# Mutating a minibinder against a carrier domain-containing protein

A lone tryptophan sits in the binding site of the target, a carrier domain-containing protein, with two methionines and a histidine nearby. The starting design, a 90-residue minibinder, meets this surface with two helices and their connecting loop. All structures and binding outcomes here are computed, and none comes from an assay.

Target sequence: MAGRPDLGRADLLTMLAEMTAKPVDQVSDRVGSMELAWLVHLVEQRYDRRLDLTDDQLAGIRTVDDALVVFHTCLTAPADG

Starting binder: SAEEFREAIKRFIHVAKVSKTLSKKAFDMMIADLRRLFREAGKAGVEVAKEYLDELKDLLKEVEEKYGEEEKEKLEKLIRYFEEGIGKNQ

Co-folded model of the target and the binder:
């Protein structure tokens, strides 16, 4: 079921909380390389989609909002196929 | 920095303990990040690696069971990389 990217800021923060063992309201907004790998994994799993981020996209992700924009771009693109 | 490296190791260990699945891509990204942060942390990173080395070794069986033999071998290689760095600075 493609075409329903209901991924929001709260979802990404919840995913980061799983990685940090912290309550979601204590999770940092900062997304480093370790956090990005985790988010990519979970978002790919959730939507059963490949996220083929470019080097420029990867370098540009520093916050949850950055990641959300990039993920929405990837998830709203037509699937190849 | 050494603190970025410490947090990254803690995140990796936690993920490996709580997540039943992890894509090869994500695992590779995490391993590469740990290797890079170790190098960037310099001498202080050696102390951080020493602190977590046993816990990383304890993960090898679980990593193999959850993610596969290839992922276990990558973690083994990372551990040896840390051990070599520790030996050179001791």
């Amino acid at each position: 079921m493609a075409g329903r990217p209901d991924l929001g800021r709260a979802d990404l923060l919840t995913m980061l909380a799983e990685m940090t063992a912290k309550p979601v309201d204590q999770v940092s907004d900062r997304v480093g390389s370790m956090e990005l790998a985790w988010l990519v994994h979970l978002v790919e799993q959730r939507y059963d989609r490949r996220l083929d981020l470019t080097d420029d996209q990867l370098a540009g992700i520093r916050t949850v909002d950055d990641a959300l924009v990039v993920f929405h771009t990837c998830l709203t693109a037509p699937a190849d196929g | 920095s050494a603190e970025e490296f410490r947090e990254a190791i803690k995140r990796f260990i936690h993920v490996a303990k709580v997540s039943k699945t992890l894509s090869k891509k994500a695992f590779d990204m995490m391993i590469a990040d740990l290797r890079r942060l170790f190098r960037e942390a310099g001498k202080a990173g050696v102390e951080v690696a020493k602190e977590y080395l046993d816990e990383l070794k304890d993960l090898l069986k679980e990593v193999e069971e959850k993610y596969g033999e290839e992922e276990k071998e990558k973690l083994e290689k990372l551990i040896r990389y840390f051990e070599e760095g520790i030996g050179k600075n001791q």

Each candidate carries mutations made to the incumbent, the best binder so far.

## Candidate 1: A8M+H14D

A8M+H14D is predicted to be a far weaker binder than the starting design, which remains the incumbent. On binder helix 1, A8 rests against target M34, while H14 hydrogen-bonds to the target's E18 backbone and touches M19 and A21. The candidate has no reliable pose, and the effects of added bulk and added charge cannot be separated.

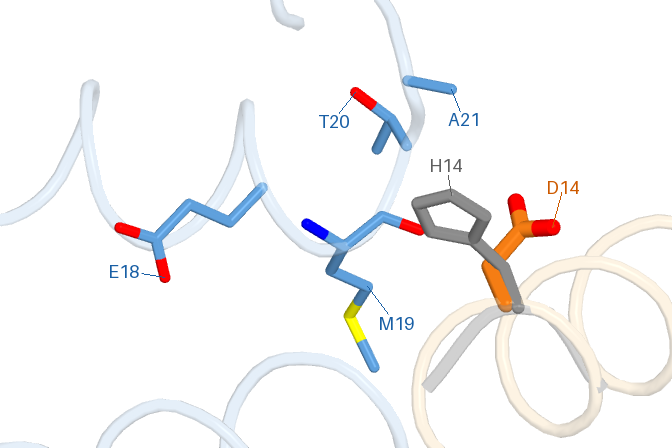
H14D laid onto the incumbent's pose, with the old side chain gray, the new one orange, and target E18, M19, T20 and A21 blue. Dashes in these pictures mark polar contacts in a single prediction; the text follows the consensus of the predictions, so the two can differ.

## Candidate 2: R11S

The computed effect of R11S on binding is strongly unfavorable. Binder R11, on helix 1, lies against target M19 and T20, close to the like charge of target K22. Serine removes that charge but reaches only M19. The lost packing probably outweighs both this relief and a new hydrogen bond from binder D33 to target S33.

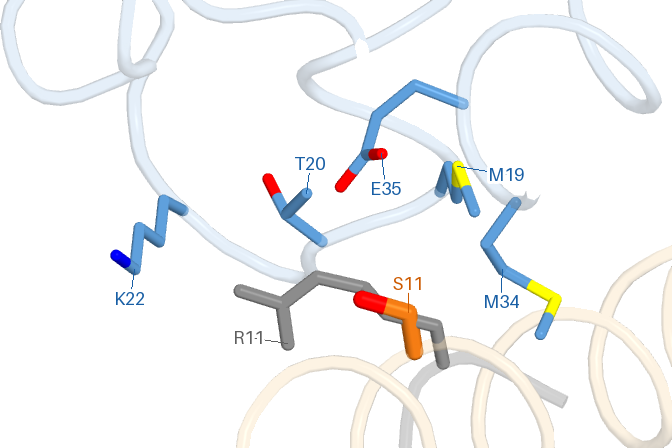
R11S beside target M19, T20 and K22.

## Candidate 3: V18Q

In silico, V18Q should leave affinity about the same. Binder V18, on helix 1, only grazes target E18, and glutamine finds no lasting partner, which suggests a peripheral position. The incumbent keeps its valine.

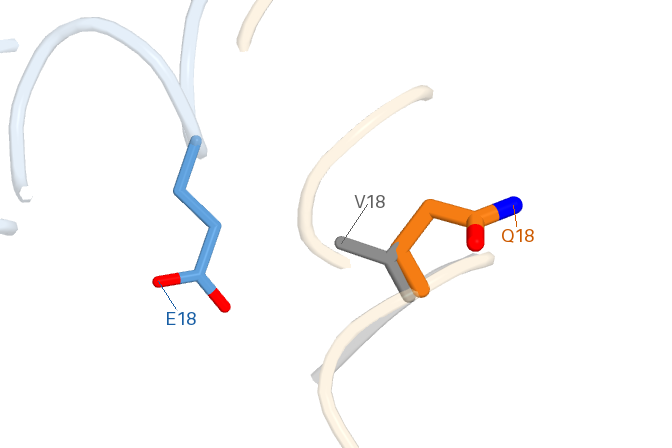
V18Q near target E18.

## Candidate 4: L22T+K25F

L22T+K25F severely compromises predicted affinity. The binder's loop residue L22 nestles against target W38 and H41. Its K25, on helix 2, forms a salt bridge with target E44 and a hydrogen bond to the target's L51 backbone. Threonine offers less nonpolar surface and a phenylalanine side chain can make neither polar bond, so either may explain the lack of a dependable pose.

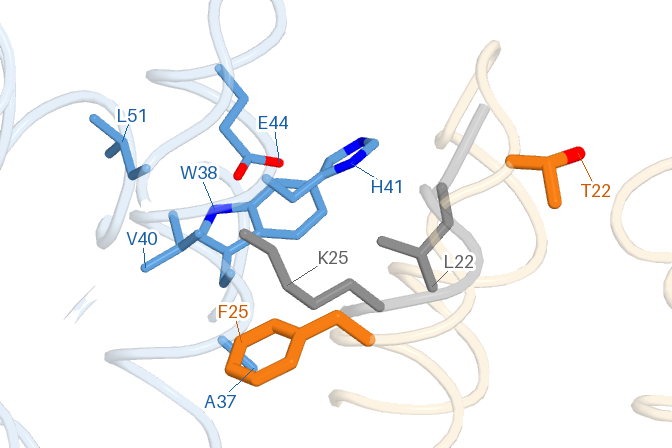
L22T+K25F with target W38, H41, E44 and L51.

## Candidate 5: M30I+R36M

The modelled affinity of M30I+R36M appears far lower than the incumbent's. On binder helix 2, M30 fits against target M34, A37 and W38, whereas R36 only brushes target S33. No convincing pose emerges. Replacing a flexible methionine with branched isoleucine is the likelier cause, though the pair does not isolate it.

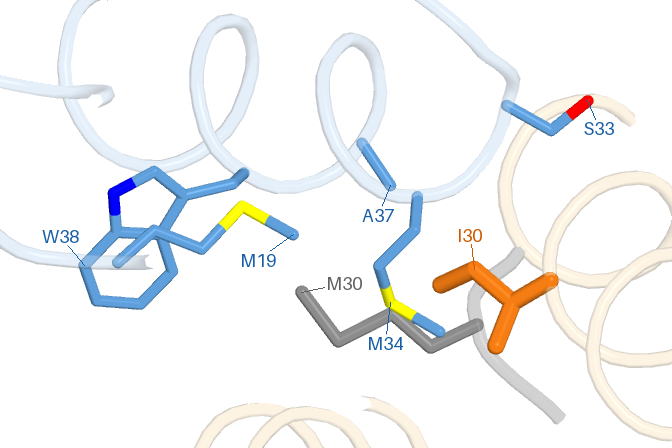
M30I among target M34, A37 and W38.

## Candidate 6: V15Y+L22Y

The binder bearing V15Y+L22Y is expected to stick far less well than the incumbent. Binder V15, on helix 1, contacts target M19 and W38, and binder L22 meets the same tryptophan. Two tyrosines may overcrowd this patch, but the pose is too uncertain to show it.

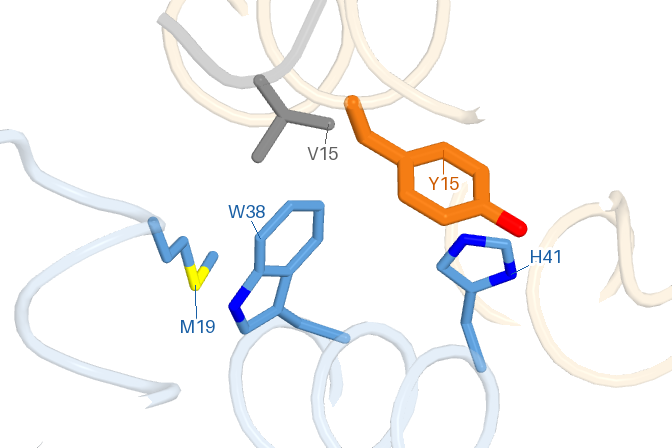
V15Y with target M19, W38 and H41.

## Candidate 7: E4V+L22E

As a variant of the incumbent, E4V+L22E is a much weaker predicted binder. Valine cannot keep the salt bridge from binder E4, on helix 1, to target R30. Glutamate puts a charge where leucine covers target W38 and H41. Either change could be costly, and the candidate cannot be placed reliably.

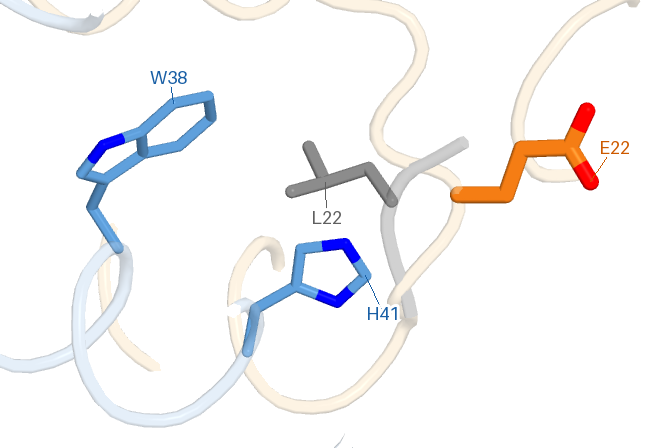
L22E beside target W38 and H41.

## Candidate 8: R11A

R11A has a strongly unfavorable effect on modelled binding. Like serine, alanine retains contact with target M19 and loses T20. Because alanine suits helices well, the shared result points toward insufficient reach more than a destabilized helix.

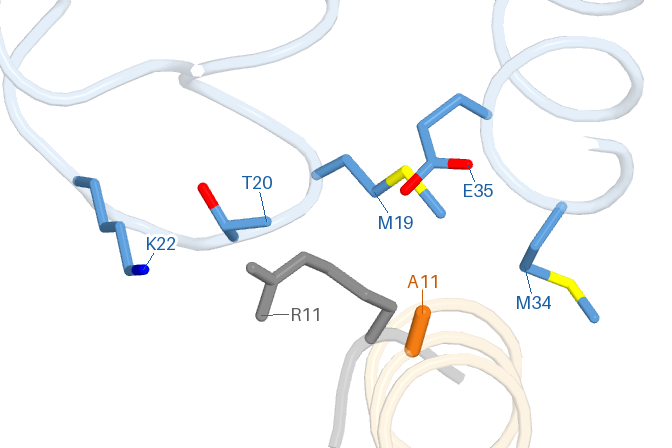
R11A near target M19, T20 and K22.

## Candidate 9: R11Y+L22A

In silico, R11Y+L22A should lower affinity sharply. It introduces a rigid ring where the binder faces target M19 and T20, and removes most of the side chain that meets target W38 and H41. Without a trustworthy pose or separate mutations, tyrosine's own effect stays unknown.

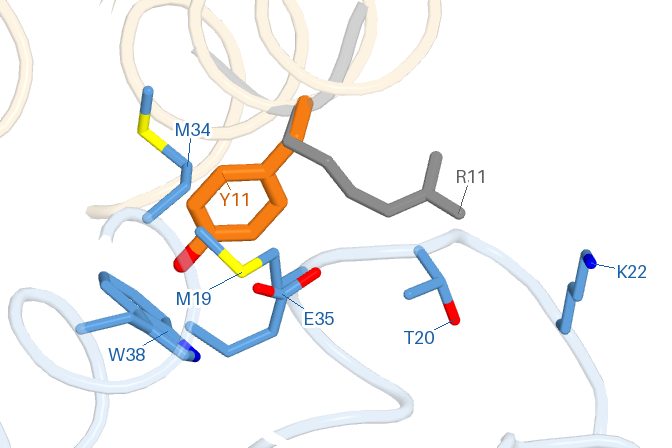
R11Y laid onto the incumbent's pose, near target M19, T20 and K22.

## Candidate 10: A26T

The A26T mutation compromises predicted affinity. Binder A26, on helix 2, sits against target H41, but threonine meets target A37 instead and the pose shifts. Binder H14 trades target E18 and M19 for W38, and binder R11 loses target T20. New contacts from binder F12 to target M34 and binder M30 to target S33 apparently fail to compensate. The original pose may leave room only for a small side chain.

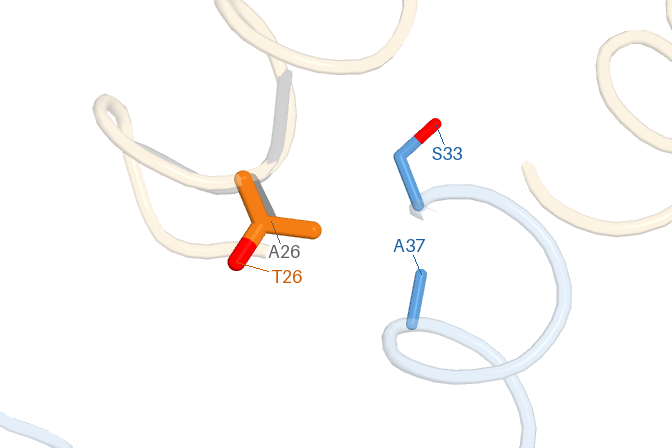
A26T near target S33 and A37, with the old binder laid onto the new pose.

## Candidate 11: S19T

Compared with the incumbent, S19T seems to have lower computed affinity. Both side chains at this loop position touch target W38. Elsewhere, binder H14 loses target A21 and binder D33 gains a hydrogen bond to target S33. These small changes do not clearly explain the decline.

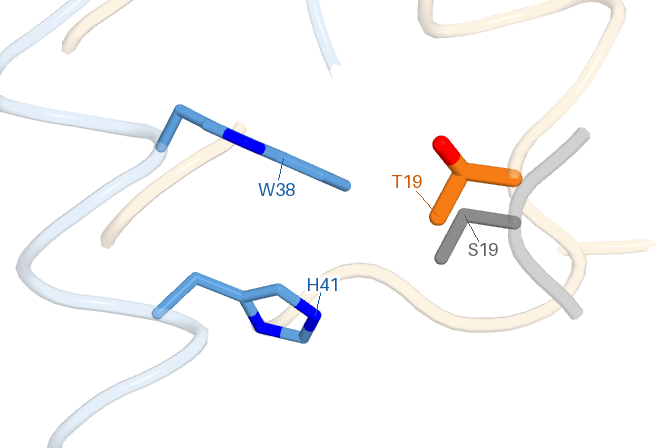
S19T beside target W38 and H41.

## Candidate 12: K25D+A26V

The binder bearing K25D+A26V is predicted to stick less well than the incumbent. Aspartate gives up lysine's bonds to target E44 and L51 and lies near the like charge of target D55. Valine leaves target H41 for L36, A37 and L58. As with A26T, the pose shifts and binder H14 loses target E18 and M19, suggesting that branching at position 26 displaces the binder, although the charge reversal may contribute.

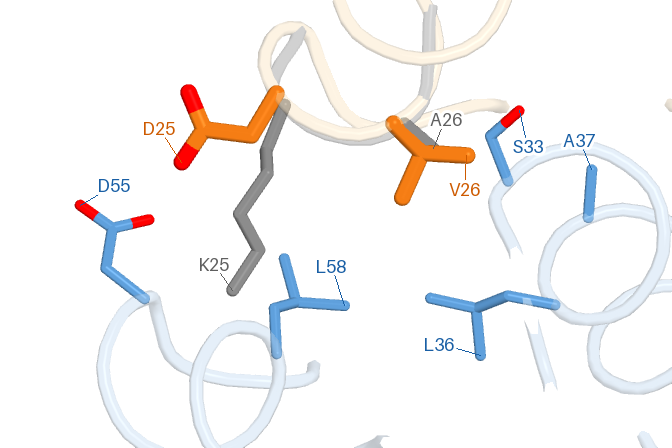
K25D+A26V near target L36, A37, D55 and L58, with the old binder laid onto the new pose.

## Candidate 13: R11H+L22T

R11H+L22T is modelled as a far weaker binder, with no credible pose. It alters the side chains facing target M19 and T20 and target W38 and H41. Every replacement of binder L22 so far accompanies a large loss, but always alongside another mutation.

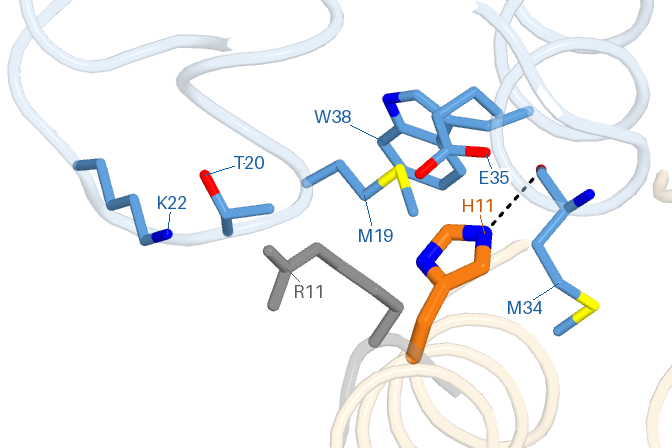
R11H with target M19, T20 and K22.

## Candidate 14: F12L+M30F

The predicted effect of F12L+M30F is strongly unfavorable. Binder position 12, on helix 1, only skims target M34 with either side chain. Phenylalanine at position 30 keeps target M34 and A37 but loses W38. Binder D33 also loses target S33, while binder A26 gains target A37. A rigid ring plausibly follows this surface less well than methionine, though F12L may share the cost.

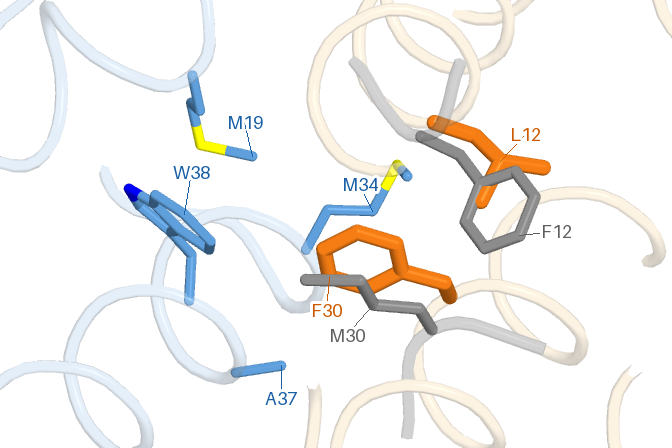
F12L+M30F among target M19, M34, A37 and W38.

## Candidate 15: L34V

In silico, L34V should lower affinity, so the starting design is still the incumbent. Binder L34, on helix 2, leans on target M34, which the shorter valine scarcely reaches. Binder R11 also moves away from target K22, but the thinner nonpolar contact probably matters more.

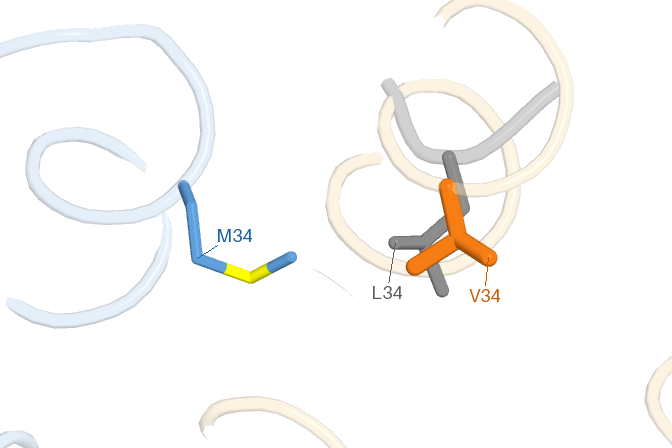
L34V beside target M34.

## Candidate 16: R11N

The R11N mutation boosts predicted affinity, and this candidate becomes the incumbent. Asparagine removes the positive charge near target K22 and, unlike serine or alanine, keeps contact with both target M19 and T20. Binder E7 gains a salt bridge to target K22, and binder F12 settles against target M34. The benefit seems to come from relieving repulsion without sacrificing packing.

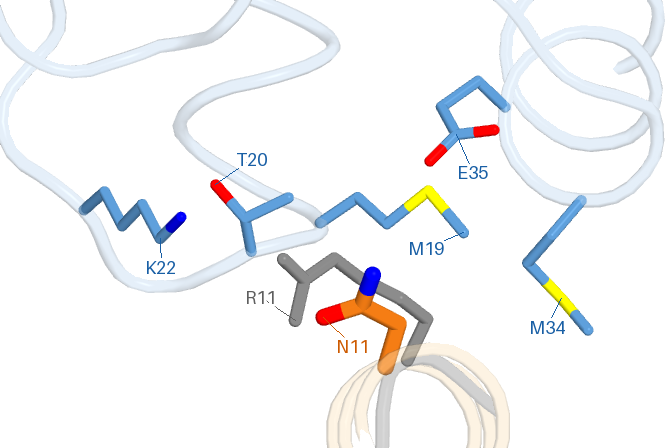
R11N with target M19, T20, K22 and M34.

## Candidate 17: L34V on the R11N incumbent

With N11 in place, L34V appears to leave computed affinity about the same, and it is not carried forward. Valine again makes only glancing contact with target M34. Binder F12 now rests on that methionine and may make leucine's reach less important.

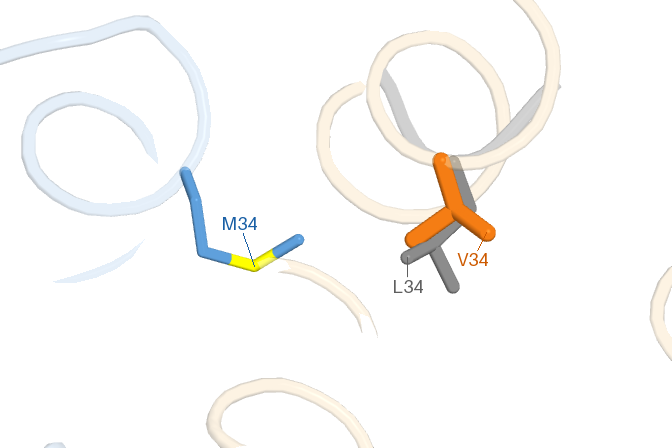
L34V in the R11N binder, beside target M34.

## Candidate 18: I13L+H14N

The binder bearing I13L+H14N is predicted to stick better than the incumbent, and both mutations are kept. Binder position 13, on helix 1, has no persistent target contact before or after. At position 14, asparagine gives up histidine's packing against target M19 and A21 but hydrogen-bonds to the backbones of both target E18 and M19. That added bond is a plausible cause, although an indirect effect of I13L cannot be excluded.

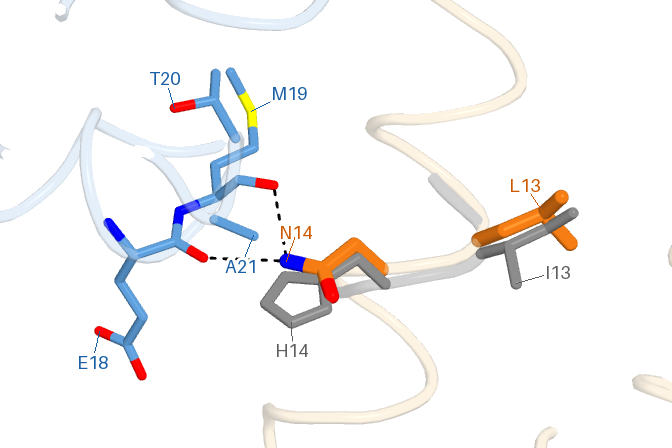
I13L+H14N near target E18, M19, T20 and A21.

## The resulting design: R11N+I13L+H14N

The best design overall carries R11N+I13L+H14N. Its predicted binding is far better than the starting design's, and its interface is modelled with confidence.

Final binder: SAEEFREAIKNFLNVAKVSKTLSKKAFDMMIADLRRLFREAGKAGVEVAKEYLDELKDLLKEVEEKYGEEEKEKLEKLIRYFEEGIGKNQ

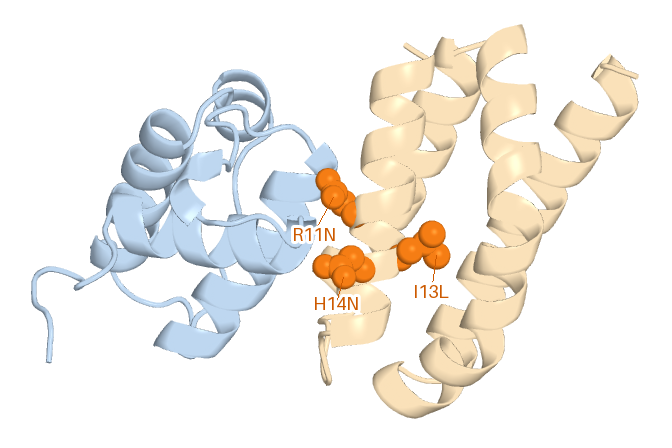
The whole final complex, with the target pale blue, the binder pale orange and the R11N+I13L+H14N side chains as orange spheres.

## What this target wants

The predictions favor a nonpolar center over target M19, M34, A37 and W38, supplied by binder F12, V15, L22, M29, M30 and L34. Leucine at 22 and flexible methionine at 30 look worth preserving, though the evidence comes from paired mutations. Small side chains are preferred at binder S19 and A26, beside target W38 and H41.

Around that center, the favored design makes polar contacts. Binder T21 and S23 hydrogen-bond through their backbones to target H41, T21 also bonds to target Q45, and positively charged binder K25 pairs with target E44. Neutral amides suit binder positions 11 and 14, where one reaches target T20 without repelling K22 and the other bonds to the target backbone.

The predictions disfavor shrinking binder position 11 to serine or alanine and adding a branch at 19 or 26. More tentatively, they argue against aromatic rings at 15, 22 or 30 and against removing the positive charge at 25.